The target is a CBS domain containing protein from Chrysiogenaceae.

Target sequence: MTTAKDIMSTSPICVAPDHSIKDTARLFLEKDISGAPVLDASGKLVGIITKKDIIDTIKELKLPRMINLFDAIIYLENTEEYNHELGKISAVQVAEAMTRKVVTVDPQTDIAKVAGILSESHVHMVPVVDEGNRVQGIVSTTDIMRAIAYDNGNKGDNQ

Starting binder sequence: QDRLILLLIFLLMDPDMSEEELERFEKMFEKQAEKMGEEYPEEVERLLEIFKKIMRRRREARRR

This is the structural model for those sequences.
């Protein structure tokens, strides 16, 4: 029986709640990851932040119309006001954008059950935590697909 | 698509990026856009137009 511990990414990249979403976005881009657990100062899981969380936070903040990224990025003239408002957005903290109700599994959870949890909860990754709520690893949909493909030769999803 | 959008957002949030960093992120964007252009040509084309405008604006500002 293959478990979450058997397929998880160990030593996952984690962030703190007081990190900026700017630095978090850079981290996701440079490390080619889609999300990270959020740990408090004691190392306990307090949330999860994803690329989508960052994107949704920017899209749904009540920003001046001059910063509507998807429909009117060039709506603004290139002005100092534009750059000033972007500076304010970049100071938004992880705690403000993260998902607080985190779906988790324990290390002994069967891979099929982990896959079911990912699907039912509509999430692309789930932290693997111990009894102390400390992160041991992360299982993503890619990890599931890779584990399944080992026996079948199939590739993972292009998500 | 989320990766392309995140790249755009990050470029907007970090106006002081070095030319080396800009080139690195430009390659990331172009590689991802080429990969996704087969399945989502209209969305990728729109994101490419936005990206090119951001890059032009950043390079013009830096040369001043």

All structures and outcomes described here were computed, and experiments would be needed to confirm them.

The first step made two substitutions in the binder's first helix, D2E and L6I, and the variant ranked lower than the starting design. D2 had rested against target I55, while L6 had sat among target A25, L29, K51 and I54. The variant could not be placed reliably, so its contacts were unknown. Isoleucine branches closer to the backbone than leucine and may have fitted that pocket poorly, but its effect could not be separated from that of D2E.

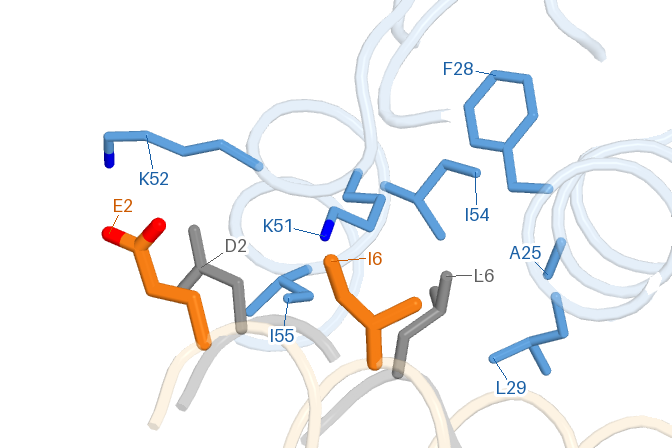
L6I and D2E laid onto the earlier pose near target A25, L29, I54 and I55, with old side chains gray, new ones orange and target residues blue. Dashes in these pictures mark polar contacts in a single prediction; the text follows the consensus of the predictions, so the two can differ.

Next came L7V in the first helix with E21Q in the second, a pair that also ranked lower than the start. Binder L7 had touched target L29, and binder E21 had formed a salt bridge with target R26 while lying near the like-charged target E30. No dependable pose emerged. A shorter hydrophobic side chain, the missing charge or both may have been responsible.

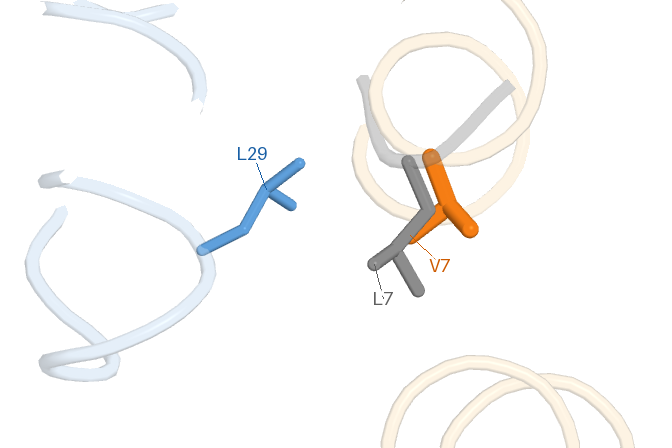
Binder L7V beside target L29.

D14Q, in the loop after the first helix, ranked lower as well, leaving the start as the running best. The aspartate had made salt bridges with target K22 and R26. The variant's position was uncertain, but a longer, neutral glutamine plausibly gave up that attraction with nothing to compensate.

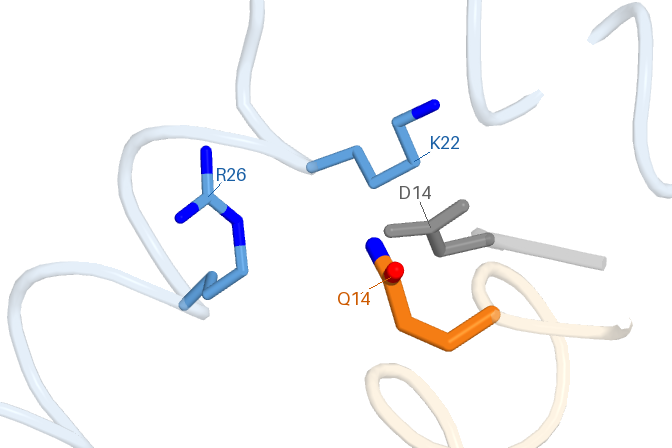
Binder D14Q with target K22 and R26.

With F25Y in the second helix, the design ranked higher and became the running best. The phenylalanine had leaned on target L29, and tyrosine kept an aromatic ring while adding a hydrogen bond to target E30. Elsewhere, binder M13, M28 and I50 gained contacts with target I89, L29 and F70, respectively. A ring tipped with a hydroxyl appeared to suit this border between hydrophobic and charged surface.

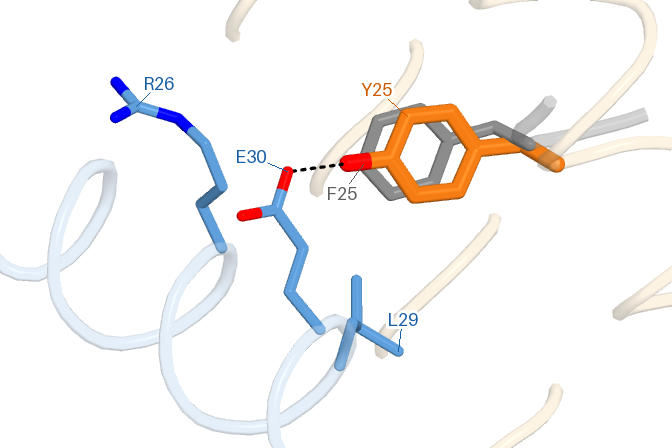
Binder F25Y with target R26, L29 and E30.

The fifth step combined R3K in the first helix with R57V in the third. It ranked higher, and both substitutions were carried forward. K3 preserved the salt bridge to target D32 but lost the arginine's hydrogen bond to the backbone of target L29. V57 gave up a hydrogen bond to the backbone of target I74 and only grazed target E77. These contacts did not explain the gain.

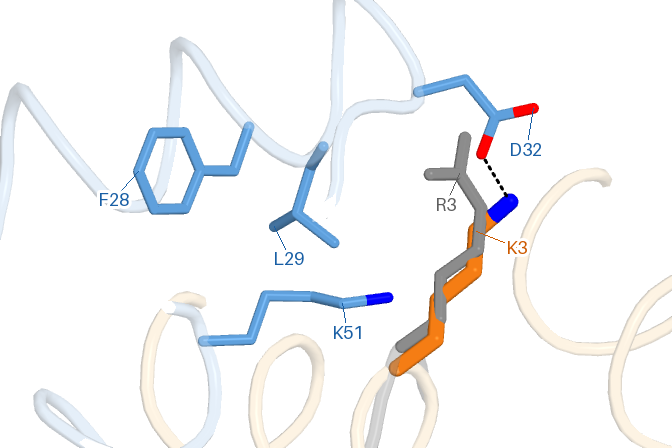
Binder R3K near target L29 and D32.

M13K, at the end of the first helix, ranked far lower than the running best and was dropped. The methionine had lain against target K22 and S90, whereas the variant had no trustworthy placement. Lysine probably brought repulsion from target K22, along with the cost of partly burying a charge.

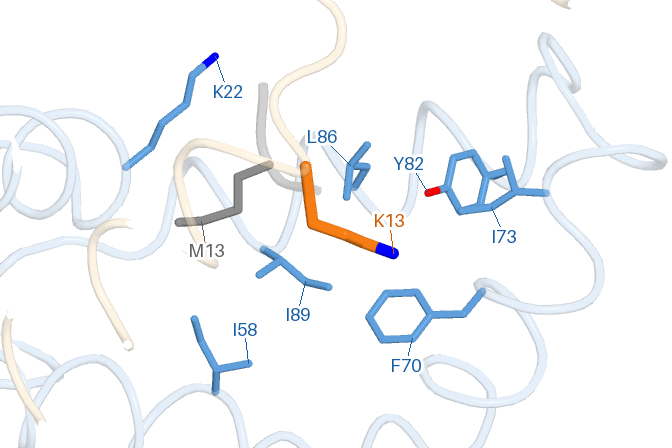
M13K laid onto the earlier pose among target K22, I58, L86 and I89.

Pairing I5H with M13Q produced another design that ranked far lower. Binder I5 had contacted target I55, and binder M13 had met target K22 and S90. The new complex was too uncertain to interpret. Both substitutions made the helix's contact face more polar, a likely cause, although neither could be blamed alone.

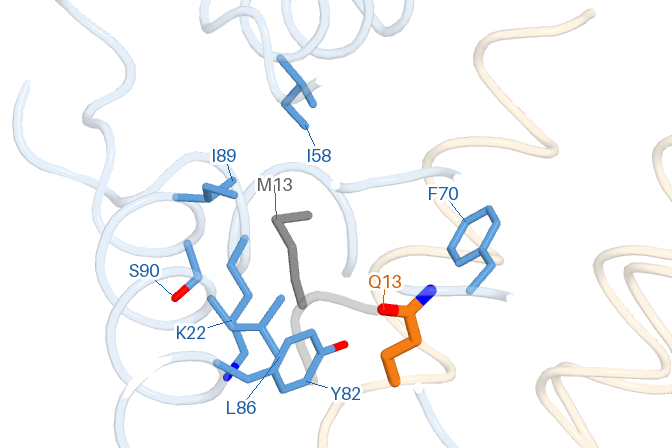
M13Q laid onto the earlier pose near target K22, I58, I89 and S90.

The eighth step tried L7K with R24Y and ranked far lower, so the running best stood. Binder L7 had covered part of target L29, and R24, in the binder's second helix, had paired with target E30. No reliable pose was obtained. The pair put a charge at a hydrophobic contact and removed one from a salt bridge, and either change could have been costly.

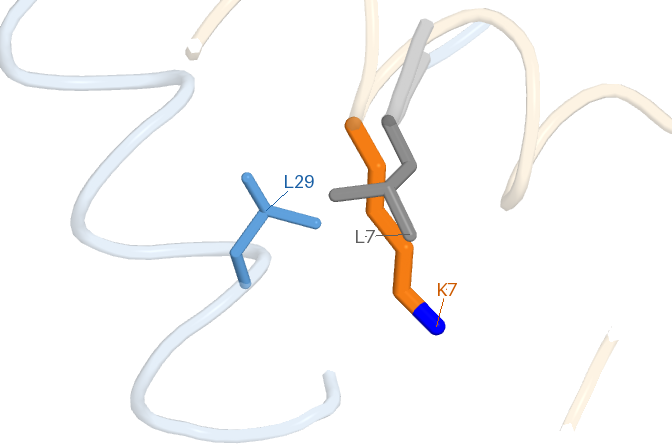
Binder L7K beside target L29.

On its own, M28V in the second helix ranked lower and was not kept. Methionine had reached target L29, but valine made no lasting contact with the target. Binder M13 also shifted from target S90 to I89. Valine was probably too short to span the gap, and it is generally less favorable in a helix.

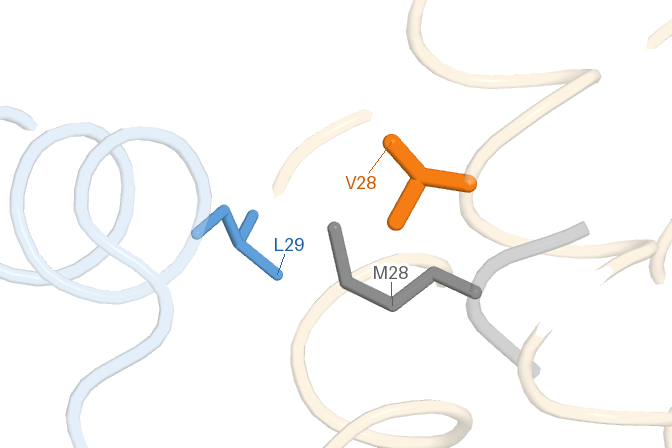
Binder M28V beside target L29.

F10Y and D14S together ranked higher, giving a new running best. Y10 lay against target K22, R26 and L29, just as the phenylalanine had. S14 lost the salt bridge to target R26 and only brushed target K22. Meanwhile binder M13 gained a backbone hydrogen bond to target K22 and exchanged its contact with target S90 for one with I89. A small serine may have let the lysine approach the backbone, or tyrosine may have suited its partly polar surroundings. Neither was tested alone, but the charge at binder position 14 was dispensable in this combination.

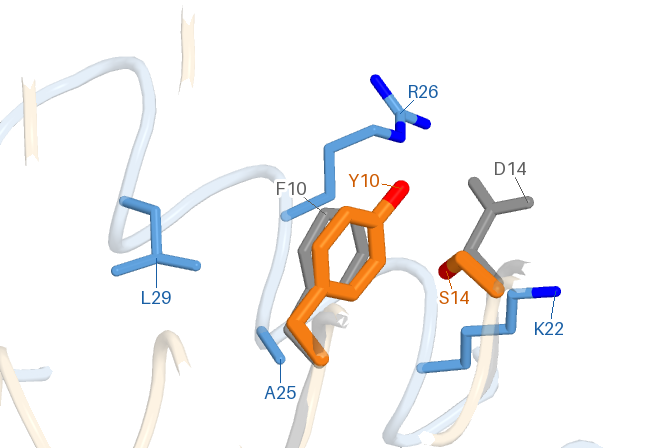
Binder F10Y and D14S with target K22, A25, R26 and L29.

M13L left the ranking about the same, and methionine was retained. Leucine kept the backbone hydrogen bond to target K22 and the contacts with target K22 and I89, while touching target L86 in place of I58. Set beside the lysine and glutamine variants, this suggested that nonpolar character mattered more here than exact shape.

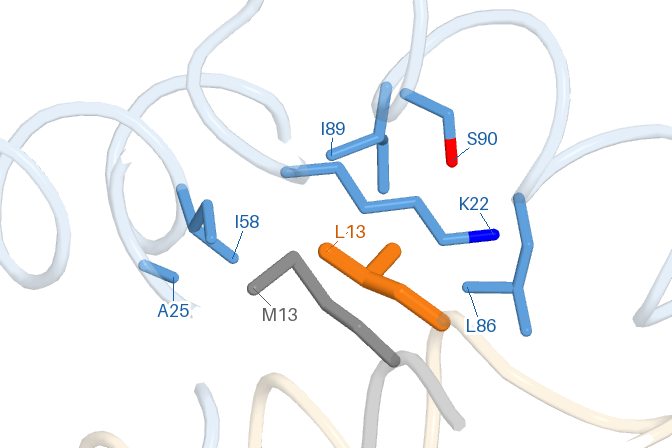
Binder M13L among target K22, I58, L86 and I89.

The twelfth step, L12Q in the first helix, ranked about level with the running best and was not adopted. Leucine's contact with target F70 gave way to a backbone hydrogen bond with target Y82. Unlike its neighbor at position 13, this site showed no sign of needing a hydrophobic side chain.

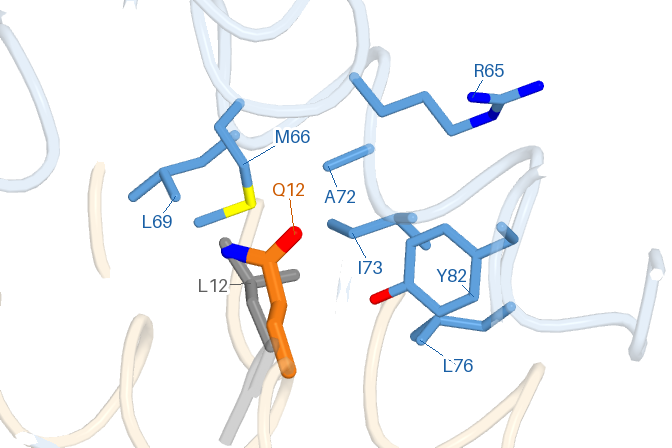
Binder L12Q near target M66, I73 and Y82.

A variant carrying I5L and R24L ranked lower and was set aside. L5 still met target I55 and also reached target F70, while L24 lost the salt bridge to target E30 and scarcely reached that residue. The lost charge pair was a plausible cause, consistent with the earlier variant containing R24Y, though both times a second substitution clouded the reading.

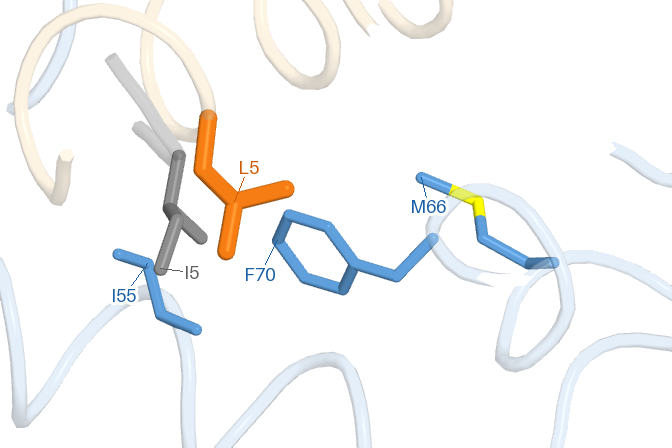
Binder I5L with target I55, M66 and F70.

L12Q was then combined with R58L in the third helix, with essentially no change in rank. This time Q12 nestled against target M66, I74 and Y75 as well as making the backbone hydrogen bond to target Y82. Binder R58 had only skimmed that tyrosine, and L58 had no persistent partner. The added contacts brought no evident benefit, and neither substitution was kept.

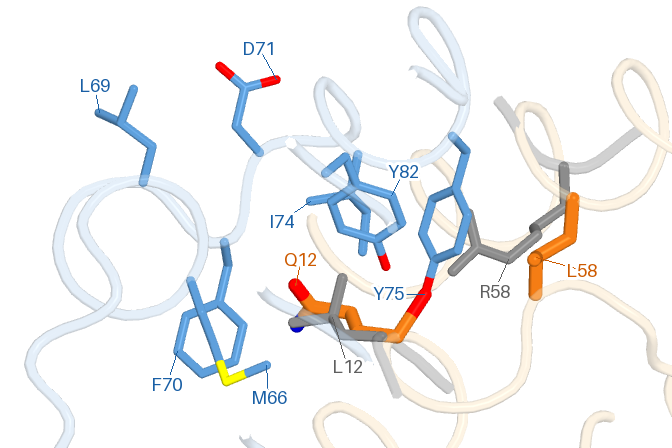
Binder L12Q and R58L with target M66, I74, Y75 and Y82.

V57R, which restored the starting residue, ranked about the same, so valine stayed. V57 had by now settled against target I74, which the arginine touched only lightly. Binder L8 and K53 picked up contacts with target F70 and I74, respectively. This indifference hinted that R3K had mattered more in the fifth step, although the surrounding design had since changed.

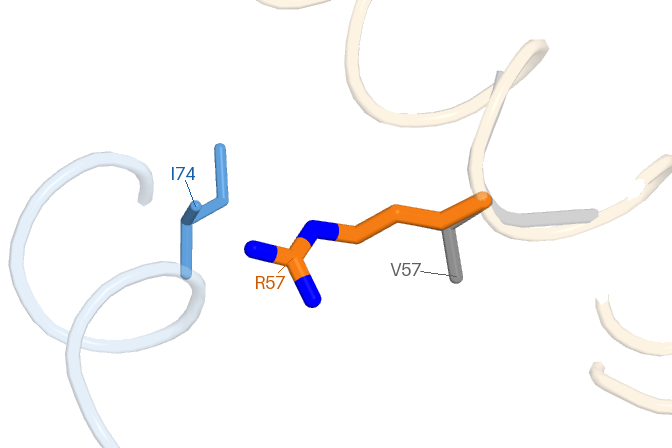
V57R beside target I74, with the old binder laid onto the new pose.

Two adjacent substitutions in the first helix, L7I and L8I, ranked higher and entered the running best. I7 maintained the contact with target L29. L8 had lacked a consistent partner, and I8 made only glancing contact with target F70. A subtly better hydrophobic fit was possible, but such small differences did not account for the result or single out either substitution.

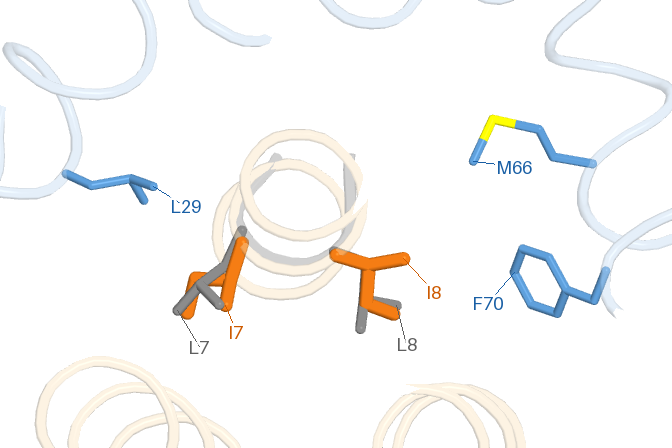
Binder L7I and L8I with target L29, M66 and F70.

Tried again on this background, M13L ranked about even with the running best and was not adopted. As before, leucine traded target I58 for L86, keeping the contacts with target K22 and I89 and the backbone hydrogen bond to that lysine. The two hydrophobic side chains again seemed interchangeable.

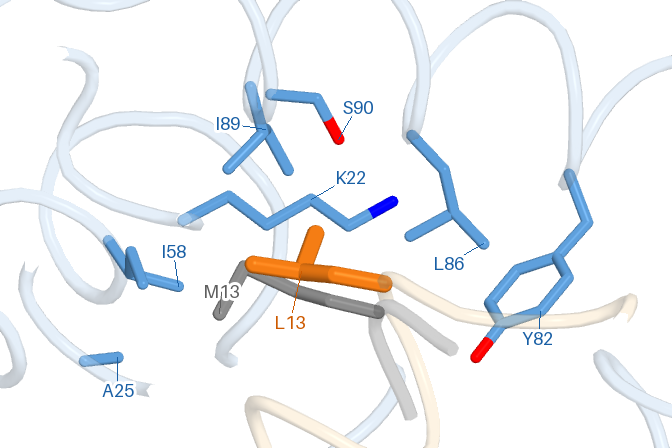
Binder M13L with target K22, I58, L86 and I89.

The best design overall carried R3K, L7I, L8I, F10Y, D14S, F25Y and R57V. It ranked far higher than the start, and its interface was predicted with confidence.

Final binder sequence: QDKLILIIIYLLMSPDMSEEELERYEKMFEKQAEKMGEEYPEEVERLLEIFKKIMRVRREARRR

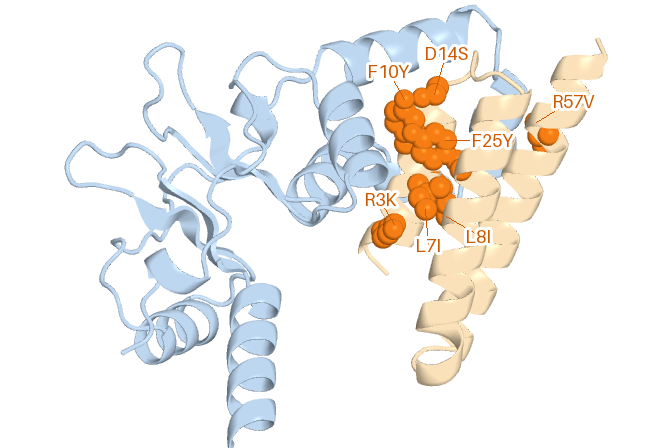
The whole final complex, with the target pale blue, the binder pale orange and side chains that differ from the start as orange spheres.

For this target, the predictions favored a first helix with a largely hydrophobic face. Binder I5 and I9 lay against target I55, binder L6 sat among target A25, L29, K51 and I54, and binder Y10 spanned target K22, R26 and L29. Target L29 was a hub, also covered by binder I7, Y25 and M28. Binder position 25 did better with a tyrosine able to hydrogen bond to target E30, and position 28 with methionine than with the shorter valine. Position 13 accepted methionine or leucine beside target K22 and I89. Around this core, positive side chains at binder positions 3 and 24 paired with target D32 and E30, while binder I50, I54 and V57 met the patch formed by target F70 and I74.

Binder positions 12, 57 and 58 tolerated the changes tried. The predictions most clearly disfavored lysine at position 13, followed by valine at 28 and glutamine at 14, although serine at 14 did well alongside Y10. On the weaker evidence of paired substitutions, they also argued against polar residues at positions 5, 7 and 13, removing the positive charge at 24, and the combinations D2E with L6I and L7V with E21Q.